# Side-chain substitutions in a minibinder for a DUF4142 protein

An isoleucine sits between a glycine and a valine in a short helical turn of the target, a DUF4142 domain-containing protein from Cruoricaptor ignavus.

Target sequence: MKFLISLFAAFTILLQVSTEELRSFYPKASESHQNAKTFVEMAERSNASDVAGKAYKAAAKVILSKFEKGAGRKEMISGGIKSLESLIAANPRNTELRVIRMSLQENLPGIVGYKKNLAEDKKFILEHYKSENKRTQQLIRDFSEYSKTMTPTEKAMLK

Starting minibinder: MRTLKEIIIALFEILAELLKFEDDMDIRFDYFDAFLDYQDSDNIDKEQAKEVAKAVRKEIEKLKDKISEELYKELIEKSEKLEKEIEEQ

This is the structural model for those sequences.
């Protein structure tokens, strides 16, 4: 009995999703309804308390709402946006949060009305790229590969 | 040349500009639901695109008194270009 309970607890710990796993999946999250569902499930299994992990959890709600219909969508989008904006307000120099917000605003249709930070976040990302560590630089380069807002010249600056 | 789906997406961009003058967020989300229905469709035909274009014209006229004359002319011109593209399909 105690051995089986201990083995079950170890198994549930192994199923826990880290911030790095969320980060790695994020570029695929909005490609399909199934990927959006997978990302939400990953976010629900994450106990990440760090700023980036919280931002990915907020983004998961927004991304899933693109594929869901009905009365709950407004609350899902509003809740996710509010959480992300609070994180950015508390961590204004965190470049990863700007990448997340820019990625969301690029992928939401204009009718939703969440596109006002595209130019601001792009400028911030481009200006801070060279001073970021290698992980953040790679994140920015990966984002640039699917960004709809960055020009070819701007993408070339991120070598 | 744009596909019929791409033309419908462009028509919804006109709506996004118009709805800046609409304070009711539930109306925005109703149009977002409609946008998703077209985005999810595999078989968009000419008649569906024409119905969307007709709805866009109706909304421009509904909000005419809330927008500038310059914006009104711009949106009508854009709508007319997209209508022509539909007919060329």
């Amino acid at each position: 009995m105690k051995f089986l309970i201990s083995l079950f607890a170890a198994f549930t710990i192994l199923l826990q999703v880290s911030t790095e796993e969320l980060r790695s999946f994020y570029p695929k999250a909005s490609e399909s309804h199934q990927n959006a569902k997978t990302f939400v499930e990953m976010a629900e299994r994450s106990n990440a308390s760090d700023v980036a992990g919280k931002a990915y959890k907020a983004a998961a709600k927004v991304i899933l709402s693109k594929f869901e219909k009905g009365a709950g969508r407004k609350e899902m989008i509003s809740g996710g946006i509010k959480s992300l904006e609070s994180l950015i307000a508390a961590n204004p120099r965190n470049t990863e949060l700007r990448v997340i917000r820019m990625s969301l605003q690029e992928n939401l249709p204009g009718i939703v009305g969440y596109k006002k930070n595209l130019a601001e976040d792009k400028k911030f990302i481009l200006e801070h790229y060279k001073s970021e560590n290698k992980r953040t630089q790679q994140l920015i380069r990966d984002f640039s590969e699917y960004s709809k807002t960055m020009t070819p010249t701007e993408k070339a600056m991120l070598k | 040349m744009r596909t019929l789906k791409e033309i419908i997406i462009a028509l919804f961009e006109i709506l996004a500009e118009l709805l800046k003058f609409e304070d009711d967020m539930d109306i925005r989300f109703d149009y977002f639901d409609a946008f998703l229905d077209y985005q999810d469709s595999d078989n968009i035909d000419k008649e569906q695109a024409k119905e969307v274009a007709k709805a866009v014209r109706k909304e421009i006229e509904k909000l005419k008194d809330k927008i500038s004359e310059e914006l009104y002319k711009e949106l009508i011109e854009k709508s007319e270009k997209l209508e022509k593209e539909i007919e060329e399909q």

All structures and changes in binding described here were predicted, and none was measured. Every substitution was made in the binder, which began without a reliably modelled position on the target.

## Round 1

Ala16→Gly/Tyr31→Val/Asp33→Leu/Leu36→Met was disfavored by the calculation. Position 16 lay in helix 1 and the others in helix 2. Neither version docked convincingly, so contacts offered no explanation, and the start remained the current lead.

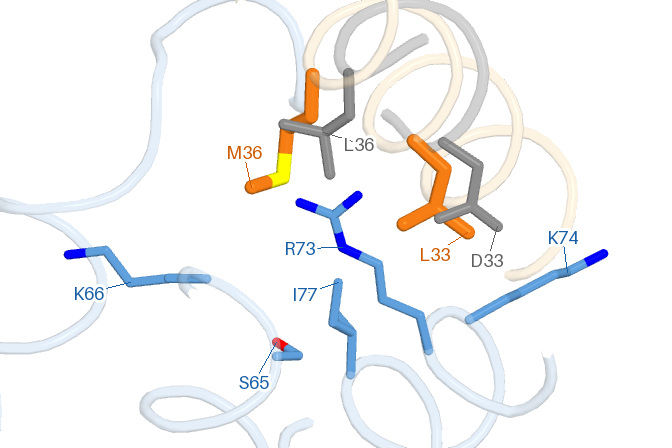
Asp33→Leu/Leu36→Met near target Arg73, Lys74 and Ile77, with the old binder laid onto the new pose, old side chains gray, new ones orange and target residues blue. These views use one predicted model apiece and draw its polar contacts as dashes; the text goes by what most predictions agree on, which may be fewer bonds.

## Round 2

Arg28→Lys/Phe35→Met, both in helix 2, was predicted to be harmful. It kept a positive charge and removed an aromatic ring, but again there was no dependable interface to interpret.

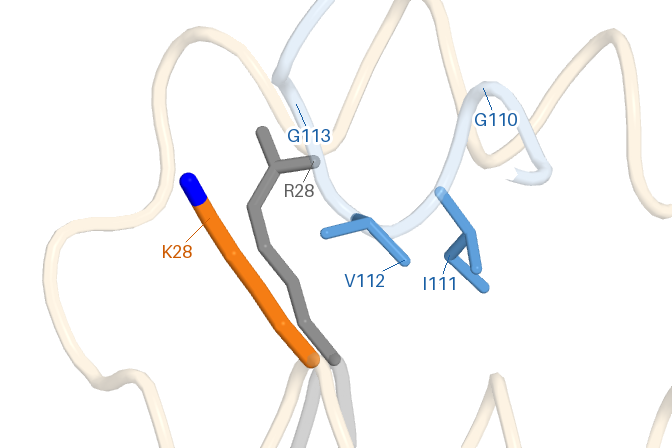
Arg28→Lys beside target Ile111, Val112 and Gly113.

## Round 3

With Arg28→Lys/Phe35→Tyr, predicted affinity fell. Retaining a ring at 35 left the placement uncertain, and the starting sequence stood.

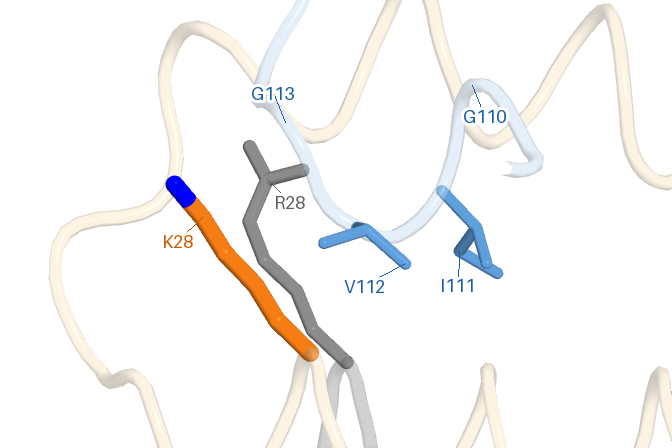
Arg28→Lys with target Gly110 through Gly113.

## Round 4

Arg28→His/Phe29→Leu brought a large predicted gain and became the current lead. Helix 2 now had a defined position. His28 hydrogen-bonded to the backbone of target Ile111 and rested against Val112 and Gly113, while Leu29 met target Lys74 and Ile77. The smaller side chains may have let the helix approach more closely, although their contributions could not be separated.

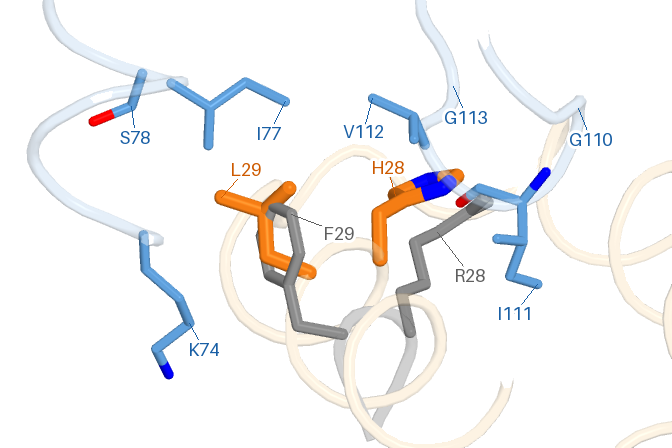
Arg28→His/Phe29→Leu near target Lys74, Ile77 and Ile111.

## Round 5

Ile9→Met/Leu19→Ala, in helix 1, was strongly disfavored by the calculation and was discarded. Position 9 made no lasting target contact, and Ala19 touched target Ile111 as leucine had. Elsewhere, binder Phe12 lost Ile111, and binder Phe35 shifted from target Pro109 to Ile111. This rearrangement did not reveal which substitution was responsible.

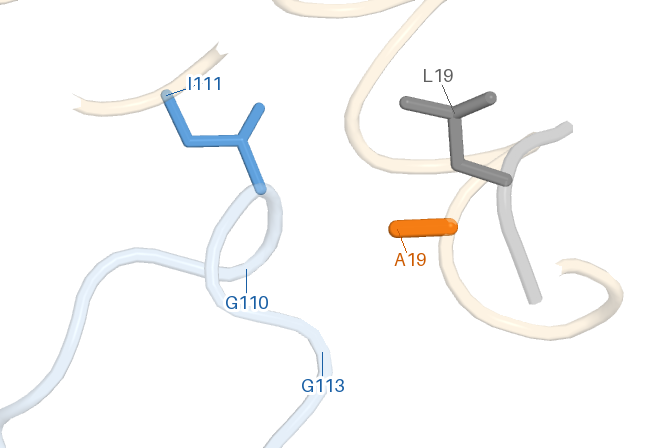
Leu19→Ala beside target Gly110, Ile111 and Gly113.

## Round 6

Phe32→Tyr/Phe35→Tyr was predicted to be helpful and was carried forward. In helix 2, Tyr32 kept the phenylalanine's contacts with target Ile77, Pro109, Ile111 and Val112 but left Ser65 and Lys66. Tyr35 added target Ile111 to its contact with Pro109. Both rings could still cover this nonpolar patch, and no new hydrogen bond accounted for the gain.

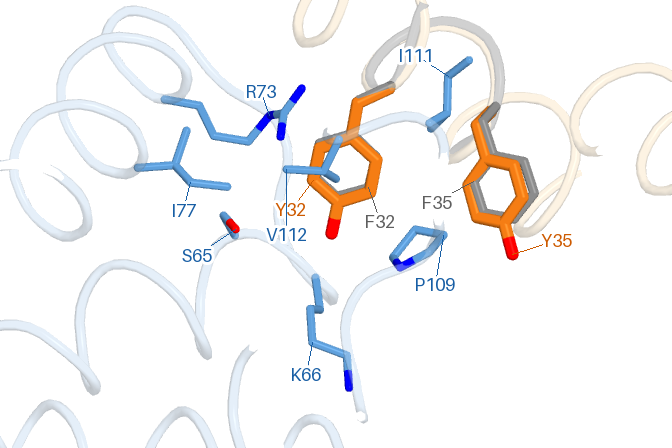
Phe32→Tyr/Phe35→Tyr with target Ile77, Pro109, Ile111 and Val112.

## Round 7

Lys20→Glu/Asp33→Glu made the binder less likely to bind, by the model, and was set aside. Position 20, in helix 1, had no persistent target contact in either form. Glu33 still lay against target Arg73 but lacked the aspartate's salt bridge, a possible cost in this setting.

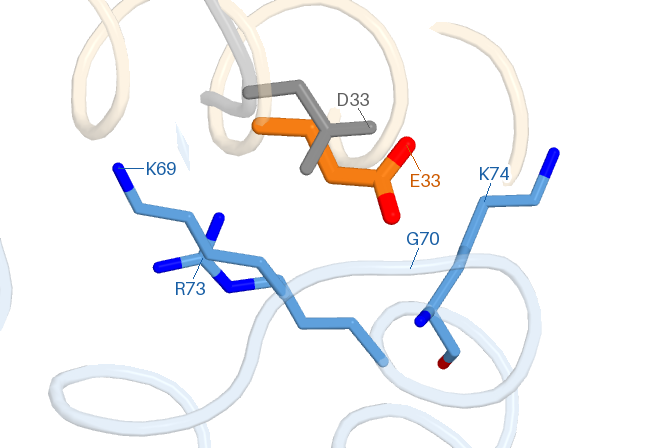
Asp33→Glu near target Gly70 and Arg73.

## Round 8

Phe12→Pro/Leu29→Asp/Asp33→Ser/Tyr35→Arg produced a large predicted loss. The binder no longer docked reliably. In the current lead, Phe12 had touched target Ile111, Leu29 target Lys74 and Ile77, Asp33 target Arg73, and Tyr35 target Pro109 and Ile111. Proline could have disrupted helix 1, while the other substitutions removed a salt-bridging acid and put charges against nonpolar surfaces.

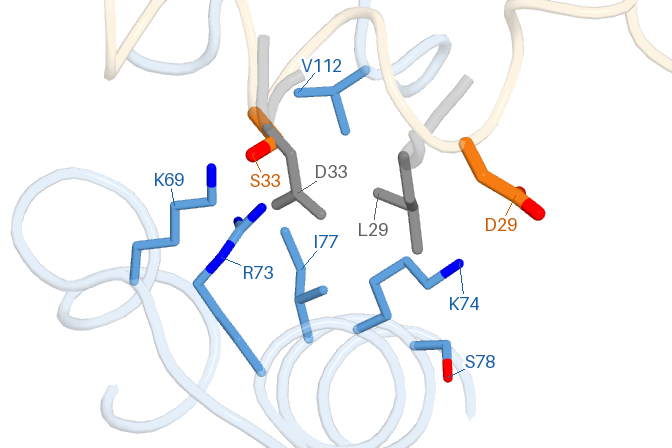
Leu29→Asp/Asp33→Ser, laid onto the earlier design's pose, near target Arg73, Lys74 and Ile77.

## Round 9

Predicted affinity fell steeply with Leu29→Glu/Tyr35→Ala. The defined interface disappeared. Glutamate was probably a poor neighbor for target Ile77 despite nearby Lys74, and alanine offered little to replace the ring over target Pro109 and Ile111.

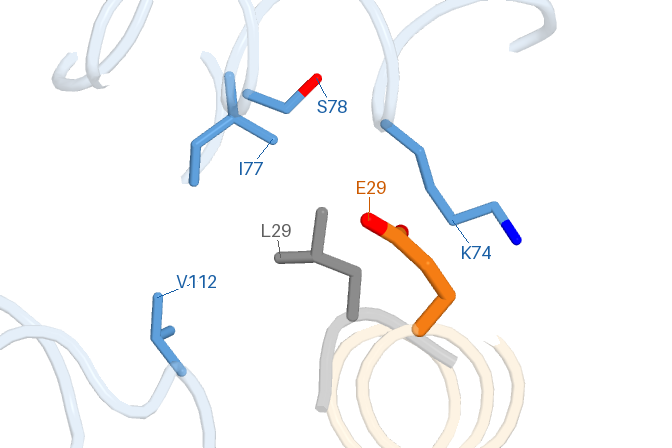
Leu29→Glu, laid onto the earlier design's pose, beside target Lys74 and Ile77.

## Round 10

Ala16→Ser/His28→Leu/Leu29→Tyr left the binder much less likely to bind, by the model. Its placement became uncertain. Ala16 had fitted against target Gly110 and Ile111, and leucine could not reproduce His28's side-chain hydrogen bond. Tyr29 restored an aromatic ring like that in the starting design, suggesting limited room beside target Ile77.

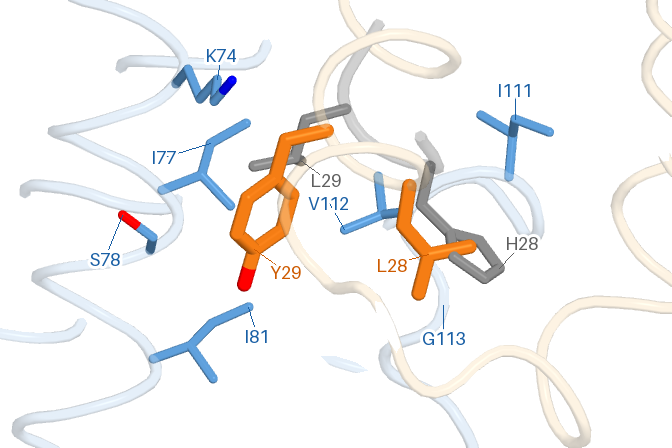
His28→Leu/Leu29→Tyr near target Lys74, Ile77 and Ile111.

## Round 11

His28→Lys/Tyr32→Phe/Asp33→Glu/Asp45→Asn was predicted to be very harmful. No credible complex remained. Asp45, in a loop, had made no regular target contact, whereas the other positions had faced target Ile111, Ile77 and Arg73. Phe32 had supported docking before, so suspicion fell more on Lys28: no design with lysine or arginine there had docked reliably.

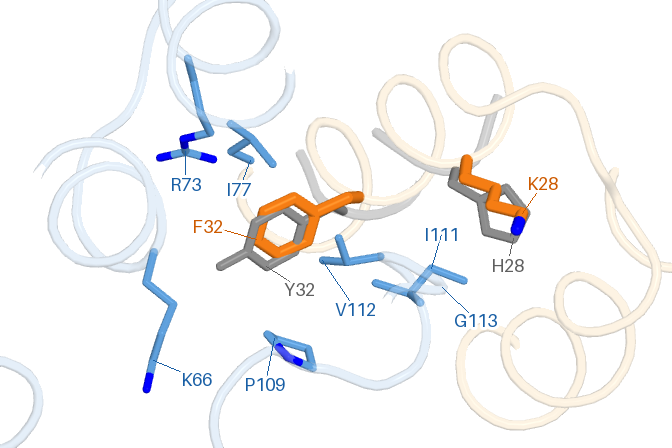
His28→Lys/Tyr32→Phe with target Ile77, Pro109, Ile111 and Val112.

## Round 12

The calculation strongly disfavored Tyr32→Trp/Leu36→Arg. The binder lost its defined position, and the round 6 design remained the current lead. Tryptophan may have been too large for the space between target Ile77 and Pro109. Leu36 had rested on target Lys66 and Arg73, whose positive charges could have repelled an arginine.

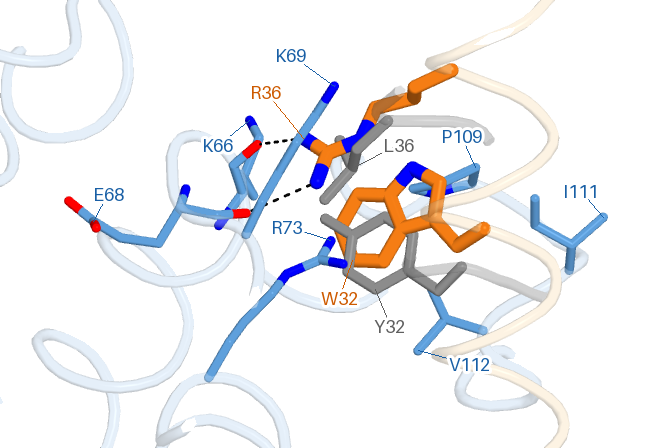
Tyr32→Trp/Leu36→Arg near target Lys66, Arg73 and Pro109.

## Round 13

With Leu19→Ala/Glu22→Ser/Asp33→Glu, predicted affinity rose, giving a new lead. Ala19 settled against target Ile111, which leucine had by then only grazed. Position 22, in a loop and previously without a stable contact, formed a hydrogen bond through its backbone to target Lys116. Glu33 preserved the salt bridge to target Arg73.

Binder Met25 also gained target Ile81 and Tyr114, and binder Leu29 gained target Val112. Contacts from binder Ala16, His28 and Tyr35 to target Gly110, Gly113 and Pro109, respectively, were lost. Ala19 and Glu33 had both appeared in rejected variants, so their effects probably depended on the accompanying residues.

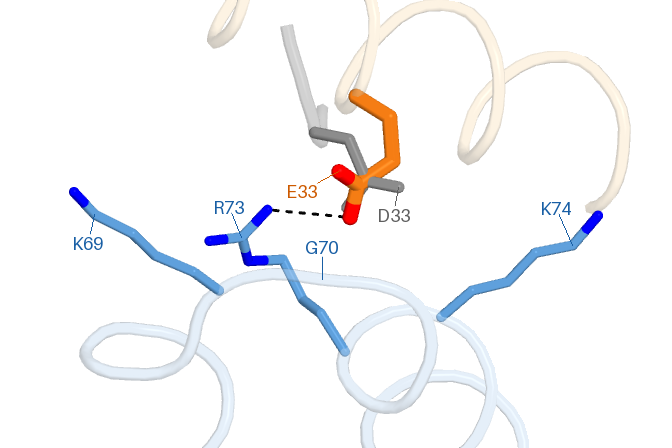
Asp33→Glu beside target Gly70, Arg73 and Lys74.

## Round 14

Ala16→Glu/Tyr35→Arg gave a large predicted loss and was dropped. Glu16 still touched target Ile111, while Arg35 exchanged the tyrosine's marginal contact with Ile111 for Pro109. Binder Ala19 lost target Ile111, and Ser22 lost its hydrogen bond. Charges beside this nonpolar turn may have unsettled the neighboring contacts.

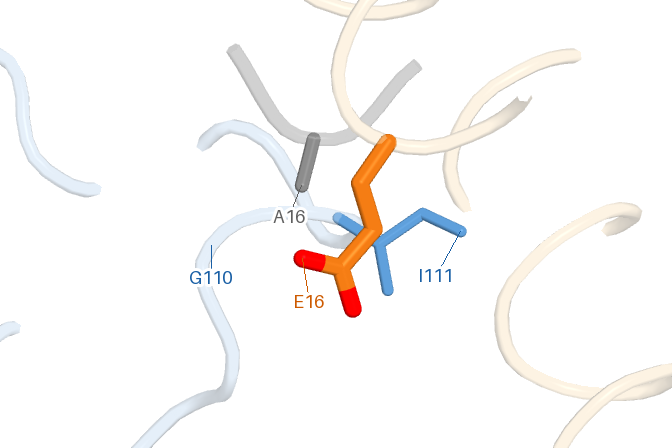
Ala16→Glu beside target Gly110 and Ile111.

## Round 15

Lys20→Glu/His28→Phe/Ser68→Pro/Lys81→Glu was favored by the calculation and became the current lead. Lys20 had only brushed target Lys116. Glu20 lay against target Gly113 and Lys115 and hydrogen-bonded to the backbone of Tyr114, Lys115 and Lys116. A carboxylate suits backbone NH groups in a lysine-rich loop, although Glu20 had not engaged this loop in round 7.

Phe28 gave up histidine's hydrogen bond and made only faint contact with target Ile111 and Val112, so that bond was dispensable here. Binder Asp26 gained packing against target Lys74, while Ser22's hydrogen bond disappeared. Binder positions 68, in a loop, and 81, in helix 4, stayed clear of the target. Glu20 was a plausible but unisolated source of the gain.

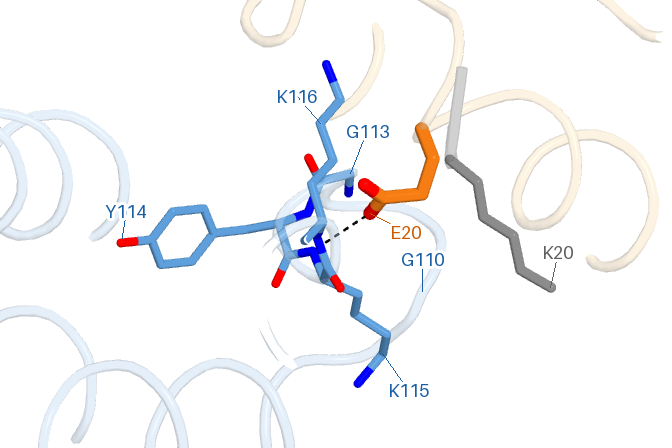
Lys20→Glu with target Gly113, Tyr114, Lys115 and Lys116.

## Round 16

Asp26→Glu/Leu29→Ile/Glu33→Asp/Leu36→Met, all in helix 2, lowered predicted affinity. Glu26 kept the salt bridge to target Lys74 and added a hydrogen bond to Ser78, and binder Glu20 gained packing against target Lys116. However, Ile29 lost target Val112, Asp33 retained the bridge to target Arg73 but lost packing and a backbone hydrogen bond at Gly70, and Met36 had a looser contact with Arg73 than leucine had. These losses of fit apparently outweighed the additions.

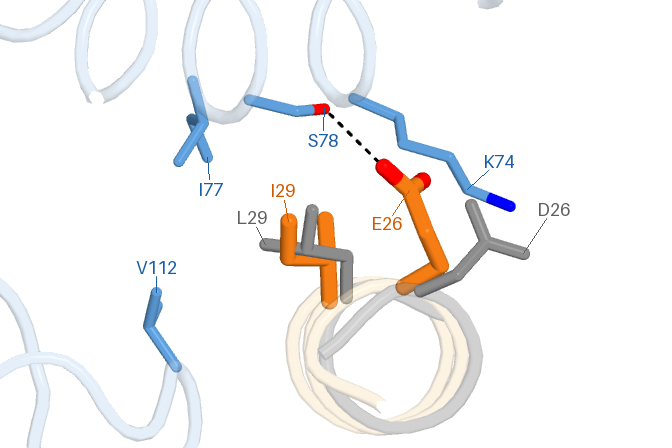
Asp26→Glu/Leu29→Ile near target Lys74, Ile77, Ser78 and Val112.

## The resulting design

The round 15 design was the best overall. It combined the substitutions retained from rounds 4, 6, 13 and 15, had a confidently modelled interface, and was predicted to bind far better than the start.

Final sequence: MRTLKEIIIALFEILAELAEFSDDMDIFLDYYEAYLDYQDSDNIDKEQAKEVAKAVRKEIEKLKDKIPEELYKELIEKSEELEKEIEEQ

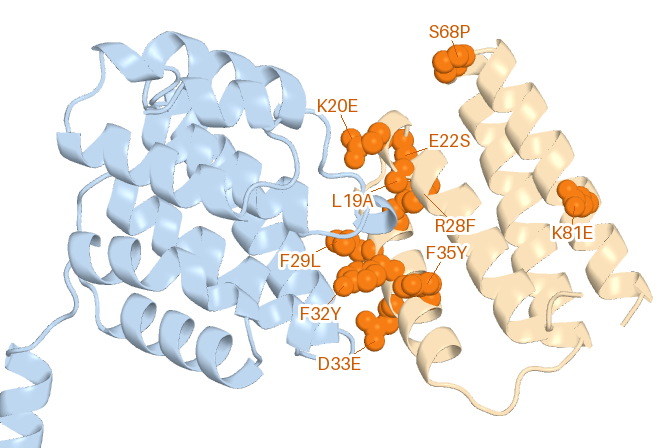
The final complex, with the target pale blue, the binder pale orange and side chains differing from the start as orange spheres.

## What the predictions favored

The predictions favored a nonpolar cradle around target Ile111, formed by binder Phe12, Leu15, Ala16, Ala19, Tyr31 and Tyr32. Tyr32 and Leu29 also covered target Ile77 and Val112, while binder Met25 covered target Ile81 and Tyr114.

Around this core, the favored design placed acids: binder Asp26 and Asp30 opposite target Lys74, Glu33 opposite target Arg73, and Glu20 against the backbone of target Tyr114 through Lys116. Binder Leu36 lay along target Arg73, and position 28 accepted histidine or phenylalanine.

The disfavored combinations suggested avoiding charges at binder positions 16, 29 and 35, lysine or arginine at 28, aromatic rings at 29, tryptophan at 32, arginine at 36 and proline within helix 1. Because substitutions always came in groups, each of these preferences remained an inference.